How do you grip a protein surface built largely from small side chains? The target here is a dihydroneopterin aldolase/epimerase domain-containing protein from Helicobacter. Its site is a stretch of helix rich in alanine, with glycine and cysteine alongside, bordered by loops and strands that carry aromatic and charged groups. A binder has to cover the nonpolar middle while getting along with the polar rim.

The target sequence: MPQSYEIVLENLSTQVIIGTLPSERERAQRVRIEAYICYERDGEAFLDYAQVRESIITHLQQARYYLLEEACDGVVAMLCARFPLITKLTLTLKKPDIFQDCCVGIRKSYP

The starting design, a 74-residue minibinder: GELRRRLARKFQRFYDEFARLEGRASAAELRRFKERLERAISENADDLAFVPGEAIKAVRLYHRVRRAIRRAEQ

The predicted pose of the binder on its target:
Amino acid sequence: MPQSYEIVLENLSTQVIIGTLPSERERAQRVRIEAYICYERDGEAFLDYAQVRESIITHLQQARYYLLEEACDGVVAMLCARFPLITKLTLTLKKPDIFQDCCVGIRKSYP
Amino acid sequence: GELRRRLARKFQRFYDEFARLEGRASAAELRRFKERLERAISENADDLAFVPGEAIKAVRLYHRVRRAIRRAEQ
């Protein structure tokens, strides 16, 4: 069996345009990101967690998604396409600033 | 839409080619196919992000190819 590892990305934050409300289309808001990414090595190849982190941030900032569900779908697809060594991942995207008493978000698993 | 169909057609060629290679090709032939497939996925990664079904389908093929190479090397 090839060696398997898991990248752990926690507490990642960035400002993005996301949401359907008029104010959300005009003003970036903080999005909190968690990702747990399993991969298998191919020879000496490995998954660079710095590149993974940067790809997530750049993609979310460029895409300007409407729904968190769409953003989860898109980020998962982008990661799997850019980093083919990925075998399994769980992604959570949260909007921490929309309620005073909780942080809500959407989680997607691949496959 | 048009993006989904264009990418589906592009990757259909890889699906068809692998069907001909699976169970018949040497490890070296499969590695060359894997390199071509990986390049095609990488070159279209930005577009694939917006058609998740097609992205996942292509990546599933990539992993099937990796398994086929391991079997051929046994």

Every structure and every effect described here is computed by prediction rather than measured. The binder meets the target with its second and third helices. Each step mutates the best design so far, called the reference, and is judged against it.

## Step 1: F50L

The binder's Phe50, in helix 2, rests against the target's His59, Ala63 and Tyr65. F50L replaces its ring with a branched aliphatic group.

The mutation is predicted to be highly unfavorable for binding, and the variant cannot be placed reliably on the target. Leucine is still hydrophobic, so the likely problem is shape: a broad, flat ring may suit this aromatic-lined patch better.

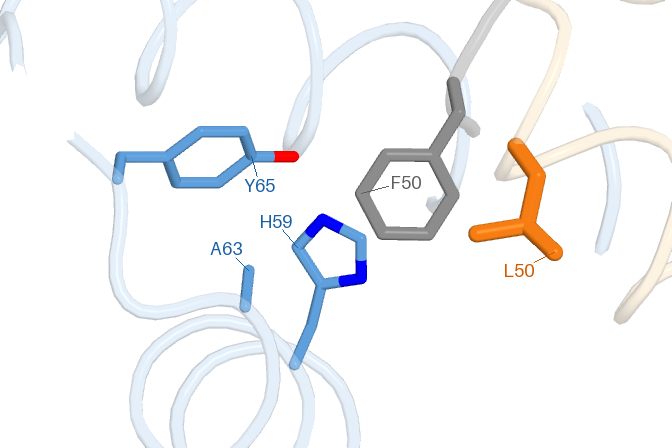
F50L beside the target's His59, Ala63 and Tyr65, with the old side chain in gray, the new one in orange and target residues in blue. These views use one predicted model apiece and draw its polar contacts as dashes; the description keeps to bonds found in a majority of the models.

## Step 2: E38L/R66E

Glu38, in the binder's helix 2, lies against the target's Pro84. Arg66, in helix 3, only grazes the target's Glu40, Arg41, Asp42, Pro84 and Leu85. E38L/R66E removes one charge and reverses the other.

The variant's predicted affinity decreases, and its position on the target becomes uncertain. A glutamate near the target's Glu40 and Asp42 could be repelled, though either mutation might be responsible.

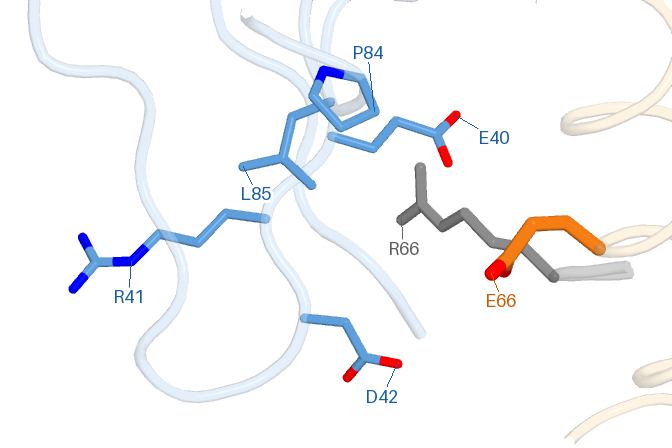
R66E with the target's Glu40, Arg41, Asp42, Pro84 and Leu85.

## Step 3: P52Q

The binder's Pro52, in helix 3, sits on the target's Asp73 and Ala77. P52Q introduces a longer, flexible, polar side chain.

Against the reference, the computed outcome is a large loss, with no dependable bound structure. Proline is compact and restrains the backbone near the start of this helix. Glutamine may give up both the close fit and that restraint.

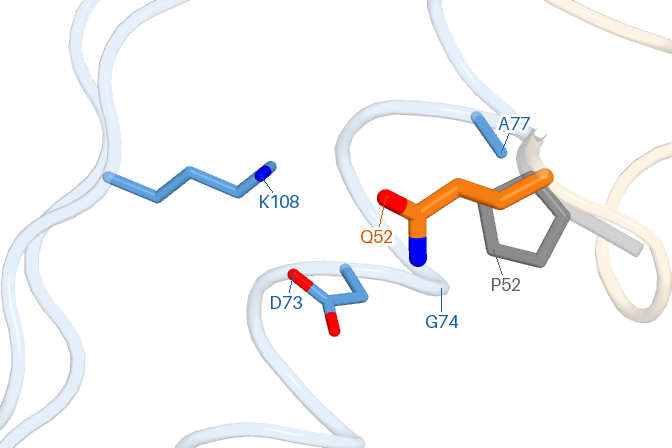
P52Q with the target's Asp73, Gly74, Ala77 and Lys108.

## Step 4: D47E

Asp47, in the binder's helix 2, makes no lasting contact with the target. D47E keeps its charge and adds one methylene.

The modelled association is about as strong as in the reference, which stays in place. Glu47 also stays clear of the target, probably explaining the indifference. A salt bridge appears elsewhere, from the binder's Arg70 to the target's Glu40, without a clear benefit.

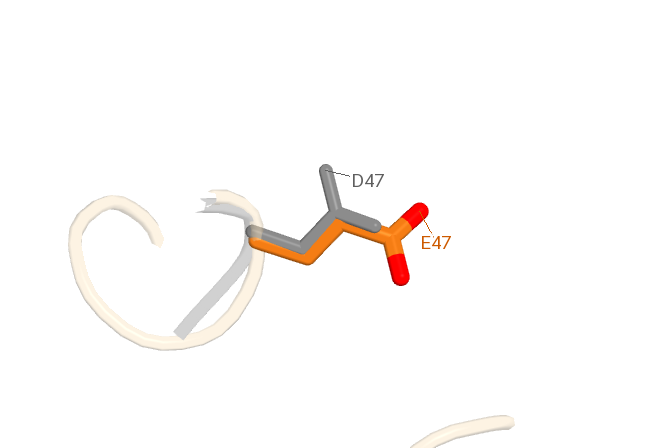
D47E, with no target residue close enough to be drawn.

## Step 5: E38W

E38W puts a bulky indole where the binder's Glu38 touches the target's Pro84.

With this mutation, the binder is expected to hold the target more loosely. No trustworthy pose emerges, so contacts cannot explain the loss. Aromatic rings often pack well against proline, but having one nearby is apparently not enough.

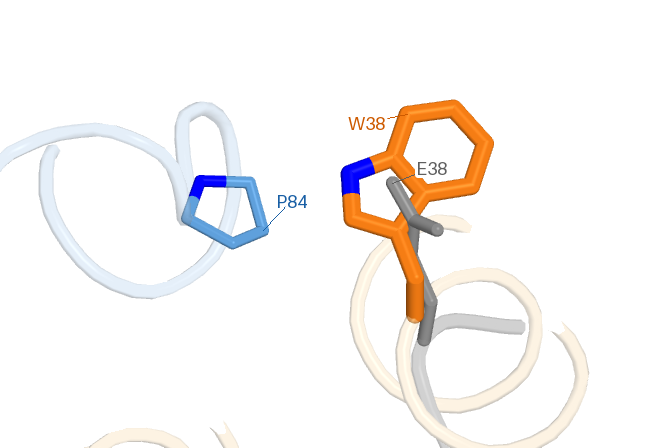
E38W beside the target's Pro84.

## Step 6: V59I

The binder's Val59, in helix 3, packs against the target's Cys80. V59I enlarges it by one carbon.

The mutation is predicted to be neutral for binding and is not kept. Ile59 reaches the target's Ala81 as well as Cys80, and the binder's Ala49 picks up the target's Gly74. There seems to be room for the extra carbon, but added contact does not automatically make a better design.

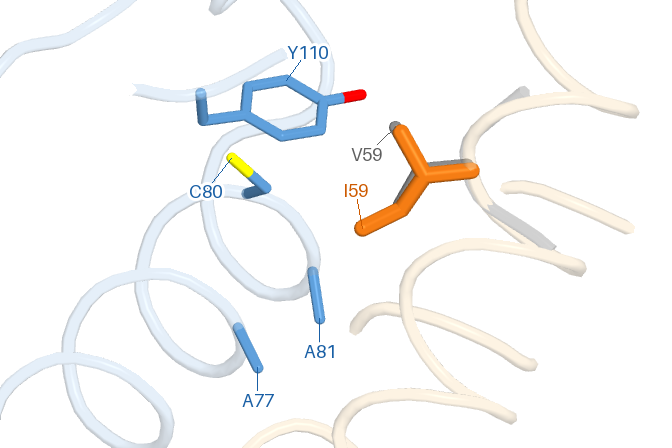
V59I with the target's Ala77, Cys80, Ala81 and Tyr110.

## Step 7: D46E/F50A

In helix 2, the binder's Asp46 forms a salt bridge with the target's Arg82, while Phe50 covers the target's His59, Ala63 and Tyr65. D46E/F50A lengthens the acid and trims the ring to a methyl group.

Predicted affinity falls sharply, and the model finds no convincing placement. Given step 1, losing the ring is a plausible cause. The effect of the longer acid cannot be separated out.

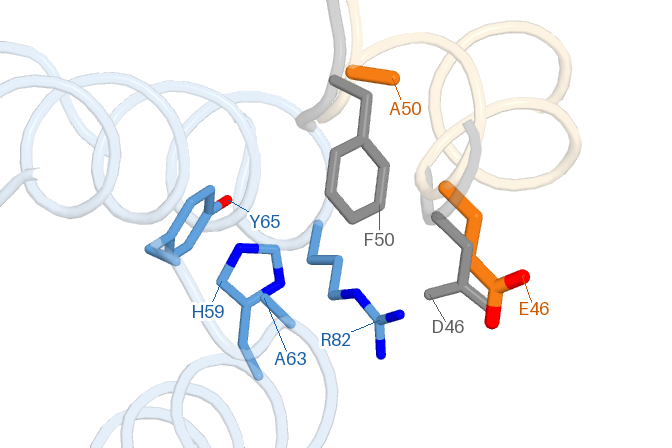
D46E/F50A with the target's His59, Ala63, Tyr65 and Arg82.

## Step 8: Y62K

Tyr62, in the binder's helix 3, lies on the target's Pro84. Y62K exchanges the ring for a flexible, positively charged chain.

Relative to the reference, the prediction is a loss, and the binding geometry is left unresolved. An aromatic face offers proline a broad surface that lysine probably cannot reproduce.

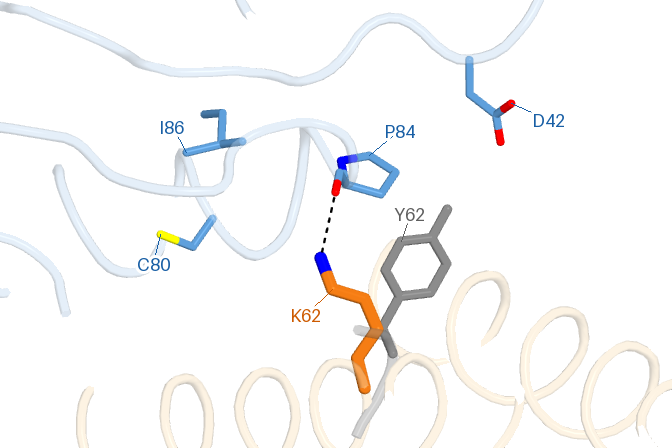
Y62K with the target's Asp42, Cys80, Pro84 and Ile86.

## Step 9: K34Y/P52K

The binder's Lys34, in helix 2, pairs with the target's Asp42, and its Pro52 contacts the target's Asp73 and Ala77. K34Y/P52K takes a positive charge from the first position and puts one at the second.

The computed interaction is much weaker than in the reference, with no reliable pose. Lysine near the target's Asp73 looks attractive on paper, but replacing the proline was already costly in step 3. Losing the Lys34 salt bridge may add to the damage.

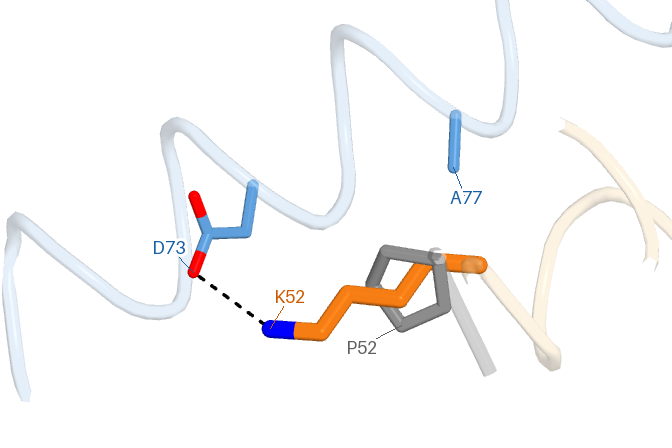
P52K with the target's Asp73 and Ala77.

## Step 10: A45E/F50M

The binder's Ala45, in helix 2, fits against the target's Ala81 and Arg82, and Phe50 occupies the patch by the target's His59, Ala63 and Tyr65. A45E/F50M introduces an acid and a flexible thioether.

This binder is expected to bind far more loosely, and it cannot be positioned with confidence. Glutamate could in principle pair with the target's Arg82, but may be too large for a spot that alanine fills. The ring at position 50 is gone too, so the cause is ambiguous.

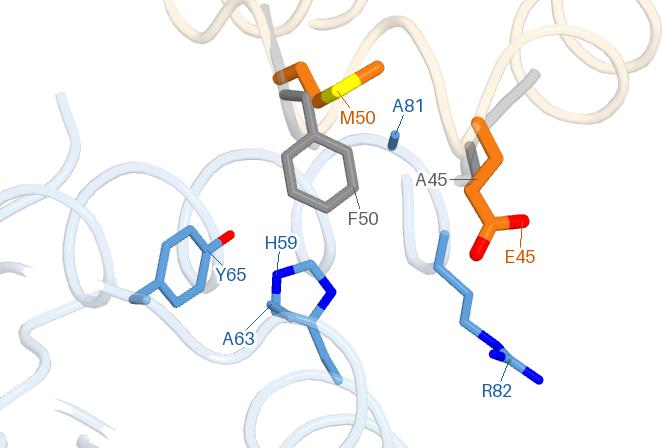
A45E/F50M with the target's His59, Ala63, Tyr65, Ala81 and Arg82.

## Step 11: I56F

Ile56, in the binder's helix 3, touches the target's Tyr110. I56F swaps it for an aromatic ring.

The mutation is predicted to favor binding, and the variant becomes the reference. Phe56 keeps the target's Tyr110 and extends to Val76, Ala77 and Cys80. The binder's Ala49 gains contact with the target's Gly74, while its Ala55 leaves the target's Ala77. The ring likely fills nonpolar space between the target's helix and strand that isoleucine left open.

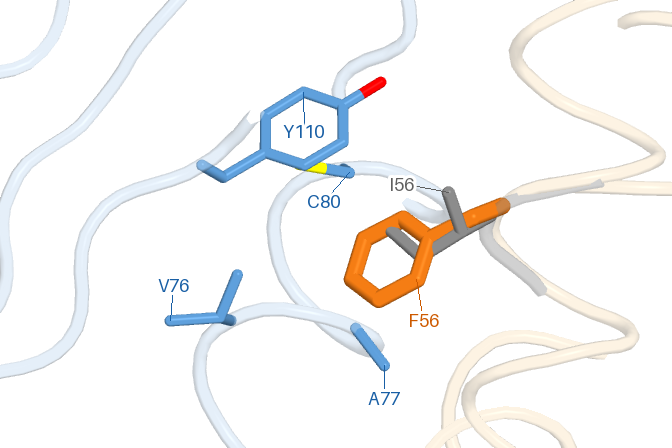
I56F with the target's Val76, Ala77, Cys80 and Tyr110.

## Step 12: I41R/Y62I

The binder's Ile41, in helix 2, sits on the target's Ala81, and its Tyr62 on the target's Pro84. I41R/Y62I makes the first charged and the second aliphatic.

Predicted affinity drops steeply, leaving no credible bound arrangement. Both mutations are suspects: arginine brings a charge to a nonpolar contact, and isoleucine removes the ring that was also lost in step 8.

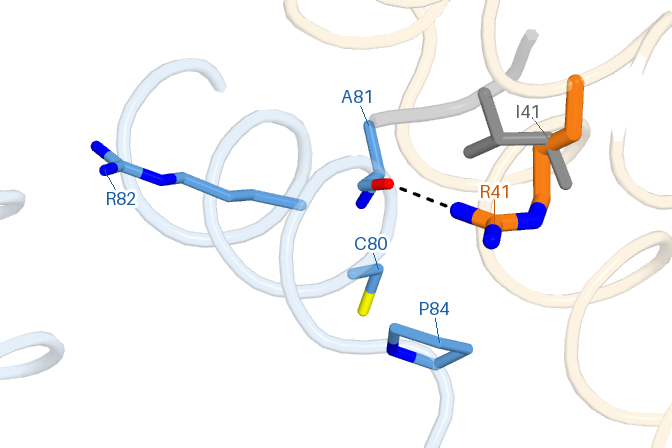
I41R with the target's Cys80, Ala81, Arg82 and Pro84.

## Step 13: F56E/R70I

The binder's Phe56 contacts the target's Val76, Ala77, Cys80 and Tyr110. Arg70, farther along helix 3, just brushes the target's Pro2 and Glu40. F56E/R70I makes the first acidic and the second nonpolar.

The computed result is a loss against the reference. Neither new residue keeps a steady contact with the target. A carboxylate is a poor match for the nonpolar surface that Phe56 covered, which makes F56E the likelier cause, although R70I is not tested alone.

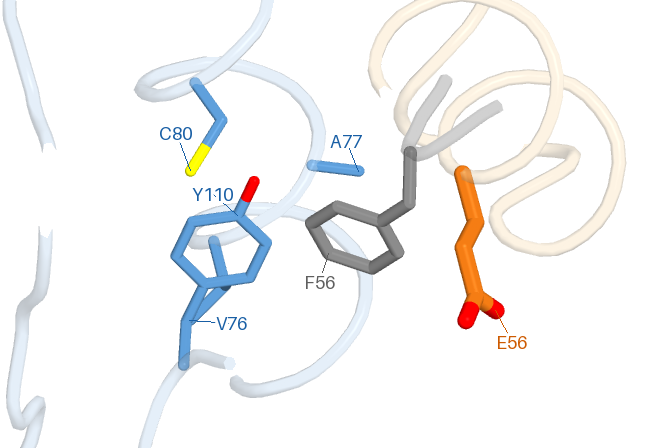
F56E with the target's Val76, Ala77, Cys80 and Tyr110.

## Step 14: I41L

I41L keeps the size of the binder's Ile41, which packs on the target's Ala81, and moves its branch one carbon outward.

The modelled association is much stronger than in the reference, and the variant takes over that role. Leu41 still contacts the target's Ala81. Elsewhere, the binder's Glu38 leaves the target's Pro84 and approaches the like-charged Asp42, and the binder's Arg66 loses a salt bridge with the target's Glu40. These changes do not explain the gain. Leucine may simply fit better, or help through its greater preference for helices.

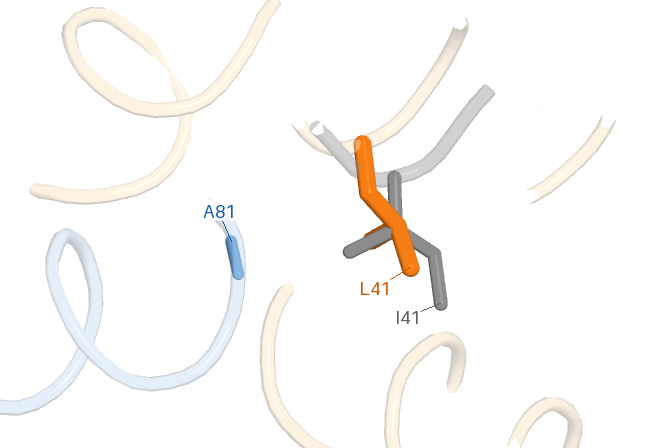
I41L beside the target's Ala81.

## Step 15: L41W

L41W replaces the binder's Leu41, on the target's Ala81, with the largest of the side chains.

With tryptophan here, the binder is predicted to hold on much more loosely, and no well-defined complex results. The indole probably needs more room than there is between the two helices.

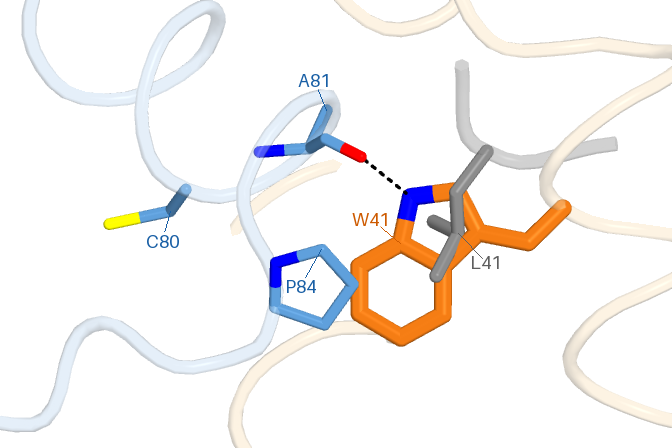
L41W with the target's Cys80, Ala81 and Pro84.

## Step 16: L41F/F50M

In the current reference, the binder's Leu41 touches the target's Ala81, and its Phe50 touches the target's Ala63 and Tyr65. L41F/F50M adds a ring at one position and removes it from the other.

The pair is predicted to be very unfavorable for binding. Phe41 still reaches the target's Ala81, but Met50 makes no steady contact. The binder's Ala45 loses the target's Ala81, its Asp46 loses a hydrogen bond to the target's His59, and its Ala49 shifts from the target's Gly74 to Met78. New contacts, from the binder's Leu48 to the target's Ala81 and from its His63 to the backbone of the target's Ile86, do not compensate. The missing ring at position 50 fits earlier losses, though Phe41 may also disturb the fit.

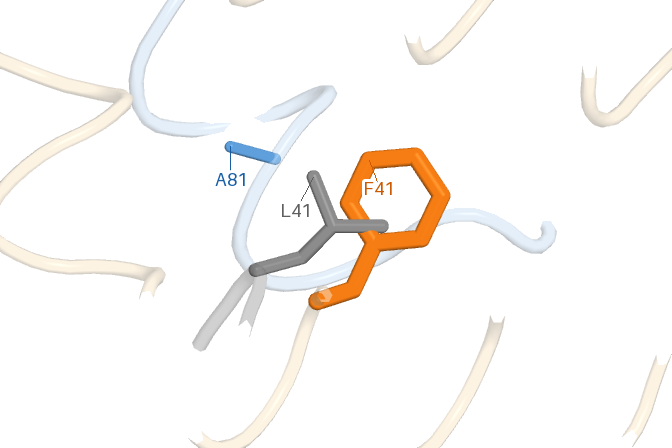
L41F beside the target's Ala81.

## Step 17: F56Y/H63R

In helix 3, the binder's Phe56 now packs on the target's Ala77, Cys80 and Tyr110, and its His63 hydrogen-bonds to the backbone of the target's Pro84. F56Y/H63R adds a hydroxyl to the ring and replaces the histidine with a longer hydrogen-bond donor.

Predicted affinity increases, making this the new reference. Tyr56 keeps the same packing partners, while Arg63 hydrogen-bonds to the target's Tyr110 and the backbone of its Ile86. The binder's Leu41 gains the target's Pro84, and its Ser42 forms a backbone hydrogen bond with the target's Arg82. The binder's Arg66 trades a hydrogen bond to the backbone of the target's Arg41 for packing on Leu85. Arginine's reach is a plausible explanation, but neither mutation can be credited alone.

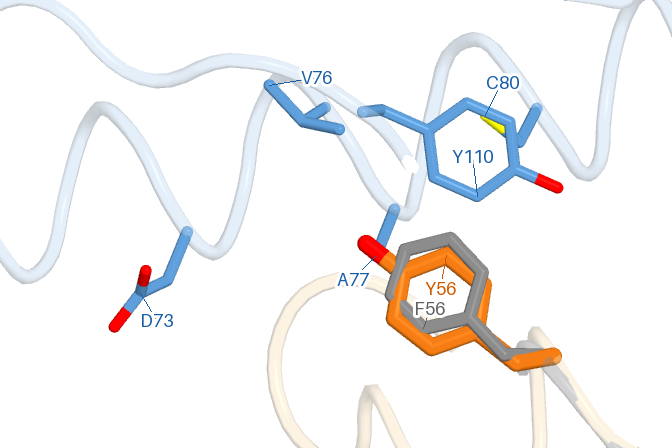
F56Y with the target's Asp73, Val76, Ala77, Cys80 and Tyr110.

## Step 18: L41M/A49L

In helix 2, the binder's Leu41 contacts the target's Ala81 and Pro84, while its Ala49 sits against the target's Gly74. L41M/A49L makes the first more flexible and the second bulkier.

Compared with the reference, the computed outcome is a large loss, and the pose is uncertain. An alanine facing a glycine suggests a close approach that leucine could obstruct. Methionine may also fit position 41 less well.

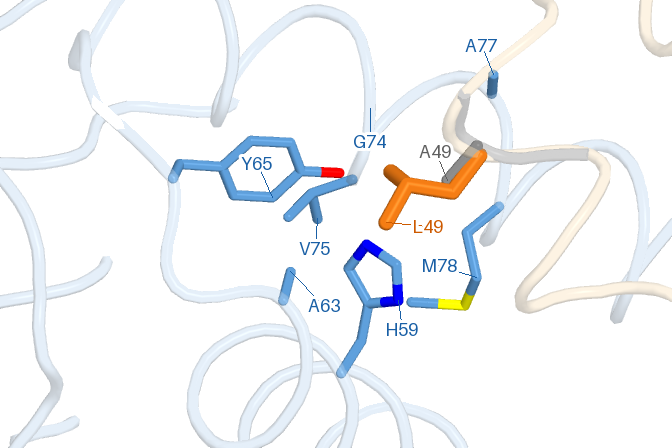
A49L, laid onto the earlier design's pose, with the target's His59, Ala63, Tyr65, Gly74, Val75, Ala77 and Met78.

## What this target wants

The best design comes from step 17 and carries I41L/I56Y/H63R relative to the start. It is predicted to bind far better than the starting design, with a confidently modelled interface.

Its sequence: GELRRRLARKFQRFYDEFARLEGRASAAELRRFKERLERALSENADDLAFVPGEAYKAVRLYRRVRRAIRRAEQ

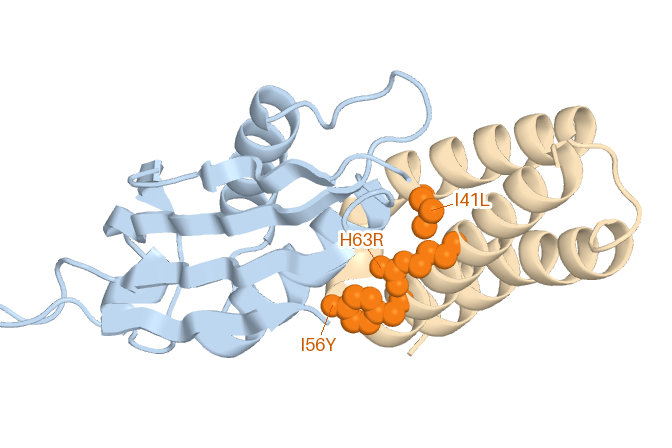
The whole final complex, with the target in pale blue, the binder in pale orange and side chains that differ from the start as orange spheres.

The predictions favor aromatic rings at three binder positions: Phe50 against the target's His59, Ala63 and Tyr65; phenylalanine or tyrosine at 56 against the target's Ala77, Cys80 and Tyr110; and Tyr62 on the target's Pro84. Every variant that removes one of these rings fares worse.

Along the target's helix, they favor modest nonpolar side chains. Leucine is the best residue tried at binder position 41, over the target's Ala81. Pro52 is worth keeping, and position 59 accepts valine or isoleucine. The binder's Ala45 and Ala49 probably need to stay small, though both were changed only in pairs.

At the rim, the best model pairs the binder's Lys34 and Arg66 with the target's Asp42, and its Asp46 with the target's Arg82 and His59. The binder's Arg63 reaches the target's Tyr110 and Ile86 backbone. None of these polar positions was tested alone, so their individual worth is less certain.

The predictions argue against tryptophan at binder positions 38 and 41, long polar replacements for Pro52, and charges placed on the nonpolar contacts. Matching each side chain's shape to its patch appears to matter more than adding bulk or contacts.